The target is a C1q domain-containing protein from sordariomyceta.

Target sequence: MATVVPVTVNYEINQPSEGQYEVNQVAPEEPAQLNSGNRKEFSFDVKIFSCVGYYDPDTKTIGVYPKILGQQIGDGYAAGLDTGLQIQLALAVYNGSVRFNKVGNELKVYLHLKPLLPWGDSINYEGTVLHL

Starting minibinder: GRRYRVVFEVRPEDRDAMARFLREMFGEHLERLVPLSDTAIETVVRDASEPNIVEVGAALNRRFFPKGTLRFSVAPWPPQ

All structures and binding changes described here are computed predictions, not measurements.

## Round 1: E55→L

E55, in the binder's helix 2, hydrogen-bonds to the backbone of target V93. Does E55→L leave the target more firmly bound? Yes, the predicted grip is firmer.

Leucine trades the hydrogen bond for packing against target L116 and L117, a greasy patch that probably prefers a nonpolar neighbour to a charge. This variant becomes the parent sequence, the best design so far, on which further mutations are made.

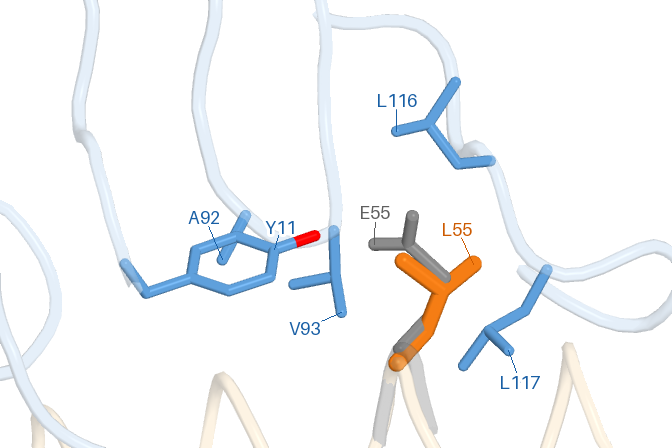
E55→L, with the old side chain gray, the new one orange, and target residues including V93, L116 and L117 blue. Each close-up shows one of several predicted models, with close polar atoms joined by dashes; only those that persist from model to model count as bonds in the text.

## Round 2: R62→L + S73→K

In helix 2, R62 rests against target V9, I68, L69 and Q71 and hydrogen-bonds to Q25 and the backbones of I68 and Q71. Binder S73, in strand 4, only grazes target G19 and Q20. Would R62→L + S73→K make the binder better? Probably, yes, and both join the parent sequence.

L62 keeps arginine's packing partners without its hydrogen bonds, while K73 reaches target Q20. Leucine may suit its largely nonpolar surroundings better, but either mutation could supply the gain.

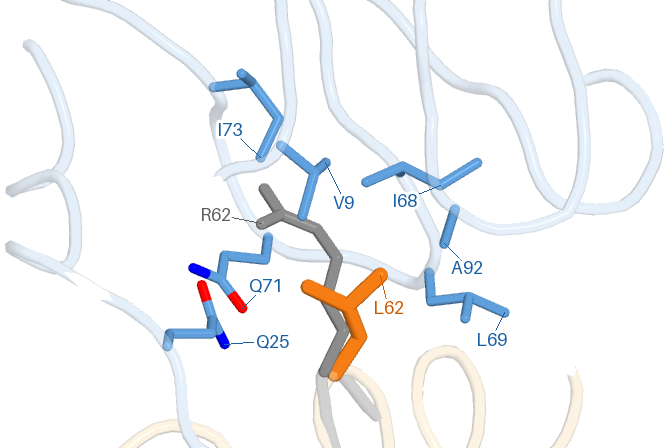
R62→L among target V9, Q25, I68, L69 and Q71.

## Round 3: K67→N

The binder's loop residue K67 just brushes target P28. What should we expect from K67→N? Binding is likely comparable to that of the parent sequence, which stands.

N67 finds no lasting partner, and binder P66 loses its backbone hydrogen bond to target Q25. Neither that bond nor the lysine seems to contribute much.

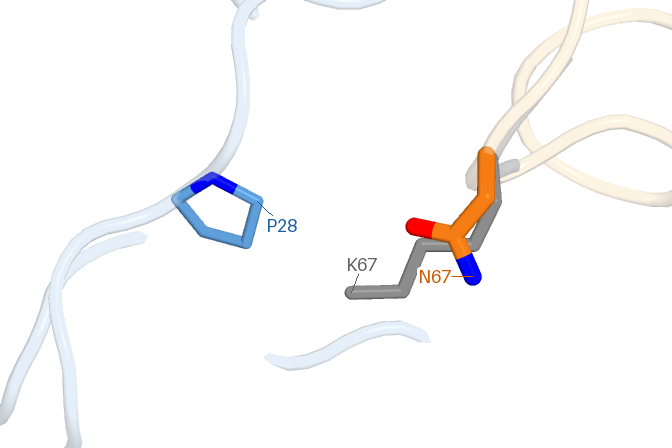
K67→N near target P28.

## Round 4: G57→Y + P66→Q

G57, in helix 2, scarcely meets target V23, while the backbone of binder P66 bonds to target Q25. Is G57→Y + P66→Q predicted to be an improvement? No, it is roughly equal, and neither mutation is kept.

Despite its size, Y57 makes no steady target contact. Q66 lies against target Q71 in place of the Q25 bond, and binder N61 stops packing on target N24. The added bulk apparently buys little useful interface.

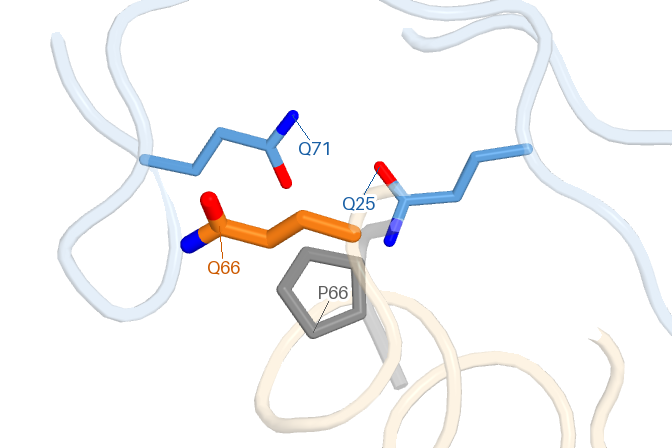
P66→Q beside target Q25 and Q71.

## Round 5: N61→H + F72→I

N61, in helix 2, touches target V23 and N24 and hydrogen-bonds to the V23 backbone. Binder F72, in strand 4, pairs backbones with target Y21 and leans on Y21 and V23. Does N61→H + F72→I hold the target more firmly? No, the modelled hold is about the same, so the parent sequence stays.

H61 contacts target V23, N24 and Q25, now bonding to the Q25 backbone. I72 keeps the backbone pairing but loses the packing. Other contacts come and go, and the gains and losses may cancel.

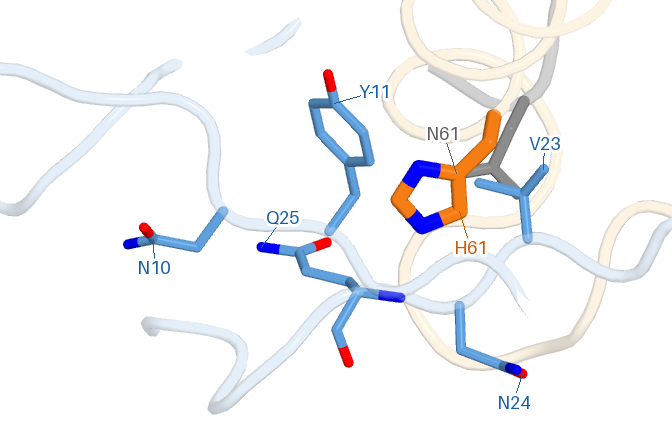
N61→H with target Y11, V23, N24 and Q25.

## Round 6: R63→H

R63, in helix 2, lies against target L69. Would R63→H make a better binder? Probably not; it looks worse, and arginine stays.

H63 still touches L69, but binder L62 no longer does, and P66 loses its bond to target Q25. Both losses also occur in round 5 without a net penalty, so the contacts do not clearly explain the decline.

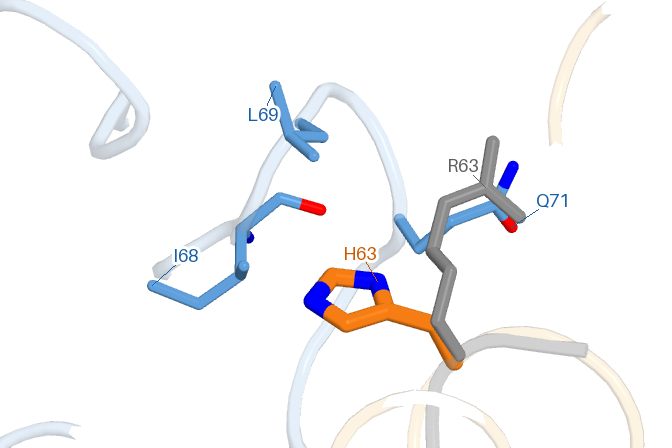
R63→H near target I68, L69 and Q71, with the old binder laid onto the new pose.

## Round 7: L62→A

Binder L62 nestles among target V9, I68, L69 and Q71. How is L62→A expected to fare? Binding is likely impaired, so leucine remains.

Alanine reaches only V9, and a new hydrogen bond from binder R63 to the target L69 backbone does not make up the difference. This site appears to need a side chain large enough to fill it.

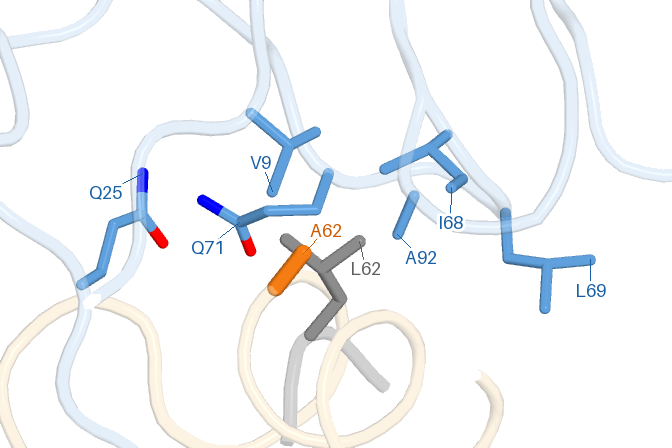
L62→A among target V9, I68, L69 and Q71.

## Round 8: N52→A + N61→Q

N52, in helix 2, contacts target L117, P118 and W119. Binder N61 meets target V23 and N24 and bonds to the V23 backbone. Is N52→A + N61→Q a predicted advance on the parent sequence? No, it comes out roughly level and is set aside.

A52 retains only target W119, which binder A48 stops touching. Q61 adds packing on target Q25 but lacks the hydrogen bond. The two effects could be small or could offset each other.

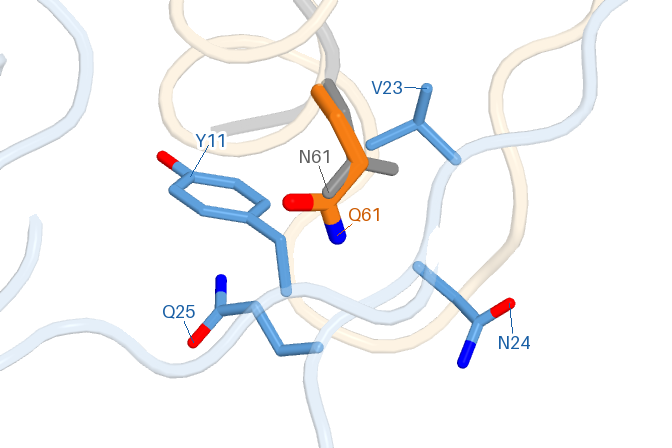
N61→Q with target Y11, V23, N24 and Q25.

## Round 9: F72→M

The ring of binder F72 rests on target Y21 and V23. Does F72→M tighten the hold? No, predicted binding is about as firm, and phenylalanine stays.

M72 preserves the backbone bond and packing with Y21, while binder L70 picks up contact with target V23. Together with round 5, this suggests that strand pairing matters more here than the particular hydrophobic side chain.

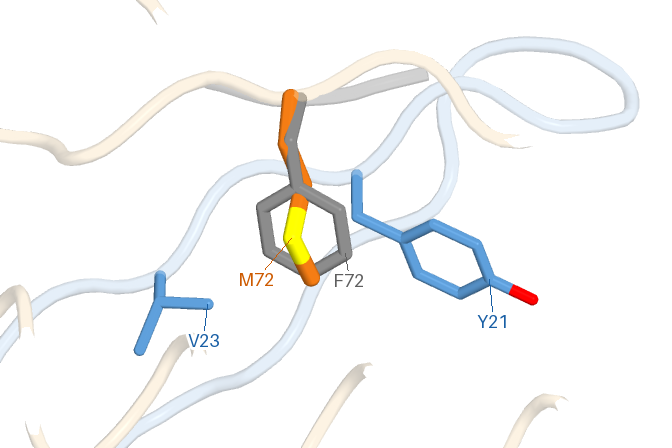
F72→M beside target Y21 and V23.

## Round 10: H29→R + N52→A

The binder's loop residue H29 touches target W119, and binder N52 touches target L117, P118 and W119. Would H29→R + N52→A help? Probably not; the design looks unchanged, and neither is carried forward.

Both new residues still meet W119, although binder A48 loses it. N52→A has now appeared in two neutral pairs, so asparagine's contacts with L117 and P118 seem dispensable.

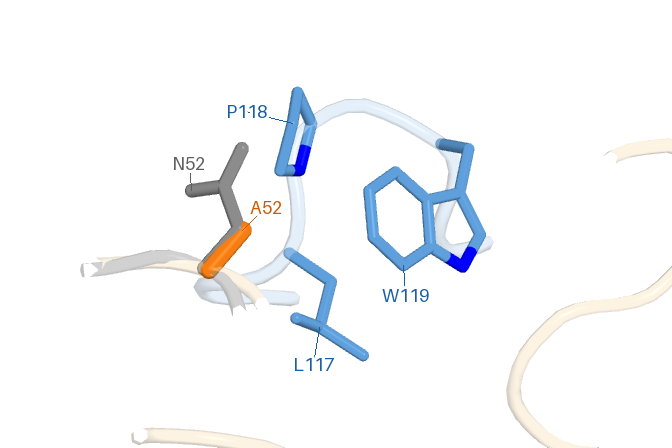
N52→A near target L117, P118 and W119.

## Round 11: V54→P

V54, in helix 2, sits against target I13 and Y21. What is the expected effect of V54→P? Binding is likely weaker than in the parent sequence, so valine stays.

P54 keeps only I13, and binder E50 also stops packing on target Y21. Proline lacks a backbone amide hydrogen and restricts the chain's shape, so it may distort the helix as well as reduce contact.

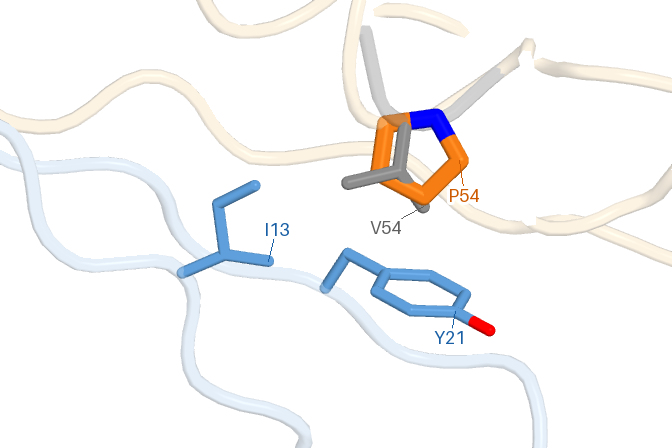
V54→P beside target I13 and Y21.

## Round 12: L55→Y

Binder L55 presses against target L116 and L117. Is L55→Y predicted to improve on the parent sequence? No, the two are roughly equal, and leucine is retained.

Tyrosine contacts the same pair. The patch seems satisfied by either an aliphatic chain or an aromatic ring, with no reward for extra size.

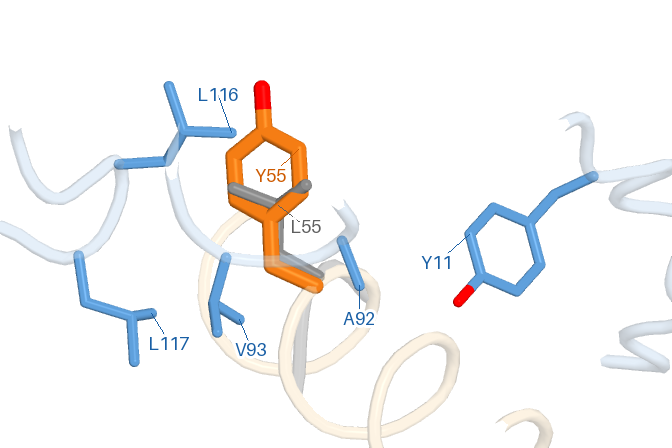
L55→Y with target V93, L116 and L117.

## Round 13: N61→M

Binder N61 lies on target V23 and N24, hydrogen-bonded to the V23 backbone. Does N61→M leave the target more firmly held? Yes, far more firmly in the prediction, and this becomes the parent sequence.

Methionine gives up the hydrogen bond and packs against target Y11, V23, N24 and Q25. Histidine and glutamine, each tried alongside another mutation, also reach Q25 but not Y11. A flexible nonpolar chain extending to that tyrosine is therefore a plausible source of the gain.

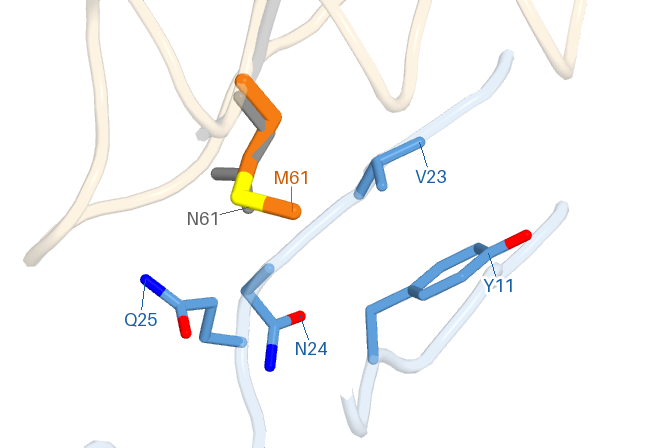
N61→M with target Y11, V23, N24 and Q25.

## Round 14: H29→R

Binder H29 leans on target W119. Would H29→R alone make the binder better? Probably not; it looks much the same, so histidine stays.

Arginine also rests on W119. As round 10 suggests, either side chain seems able to cover this part of the tryptophan.

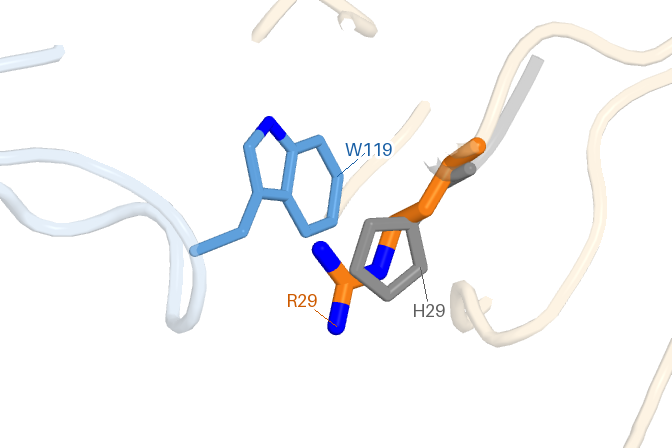
H29→R beside target W119.

## Round 15: M61→L + V74→A

Binder M61 spans target Y11, V23, N24 and Q25. V74, in the binder's strand 4, touches target Y21 and pairs backbones with G19. What should we expect of M61→L + V74→A? Binding is likely much impaired, and both are discarded.

L61 loses target Y11, and A74 keeps its backbone bond but loses target Y21. Packing also disappears between binder E50 and target Y21, and between binder L62 and P66 and target Q71. Leucine's shorter reach fits the reading of round 13, but the damage cannot be assigned to one mutation.

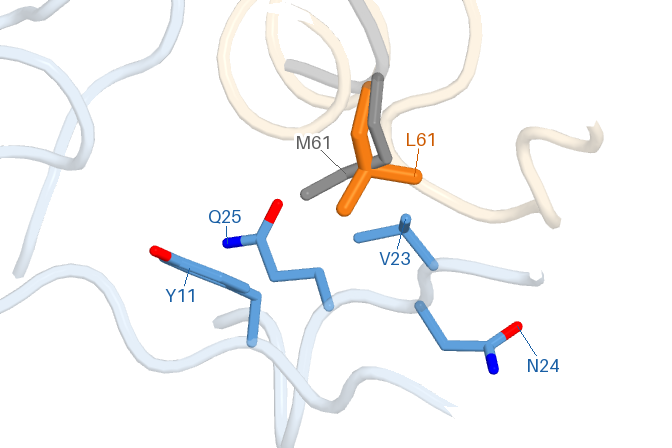
M61→L with target Y11, V23, N24 and Q25.

## Round 16: E50→M

E50, in helix 2, both hydrogen-bonds to and packs against target Y21. Is E50→M a predicted improvement? No, it is roughly equal, and glutamate stays.

M50 keeps the packing without the bond, while binder V54 loses target Y21 and binder L62 loses target Q71. The hydrogen bond seems inessential, or methionine's own packing may compensate.

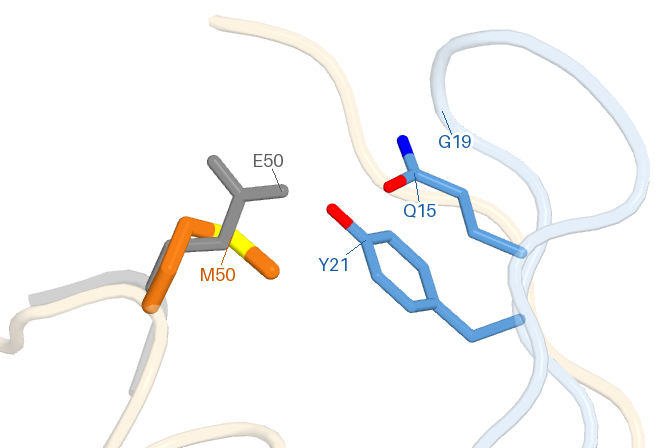
E50→M near target Q15, G19 and Y21.

## What the predictions favor

The best design carries E55→L + N61→M + R62→L + S73→K. It is predicted to bind far better than the starting design, with a confidently modelled interface.

Final sequence: GRRYRVVFEVRPEDRDAMARFLREMFGEHLERLVPLSDTAIETVVRDASEPNIVLVGAALMLRFFPKGTLRFKVAPWPPQ

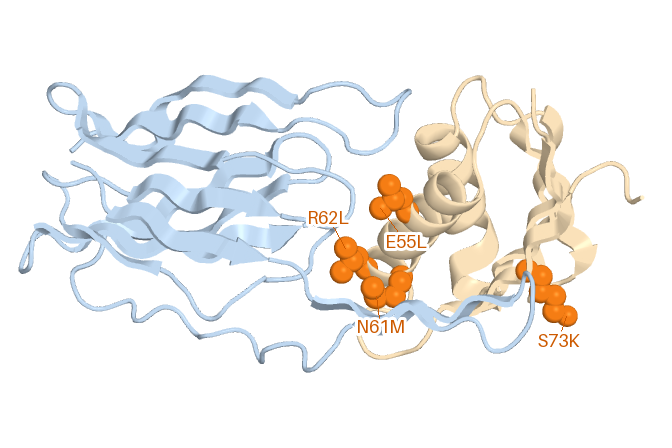
The final complex, with the target pale blue, the binder pale orange and the side chains that differ from the start as orange spheres.

The predictions favor nonpolar packing along the binder's helix 2, even at the cost of hydrogen bonds. The clearest preference is methionine at 61, reaching target Y11. Position 55 does well with leucine or tyrosine against target L116 and L117, and position 62 with leucine near target V9, L69 and Q71.

The binder's strand 4 supplies backbone pairing, from L70, F72 and V74 to target V23, Y21 and G19 respectively, and position 72 tolerates other hydrophobic side chains. Alongside, binder R71 forms a salt bridge with target E22, and binder K73 touches target Q20, though its separate value is untested. Several binder residues surround target W119, where the substitutions tried at 29 and 52 bring no gain.

The predictions argue against proline at 54, alanine at 62, histidine at 63, and shortening 61 and 74 together. They favor an intact helix and strand, with side chains long enough to reach the target's hydrophobic patches.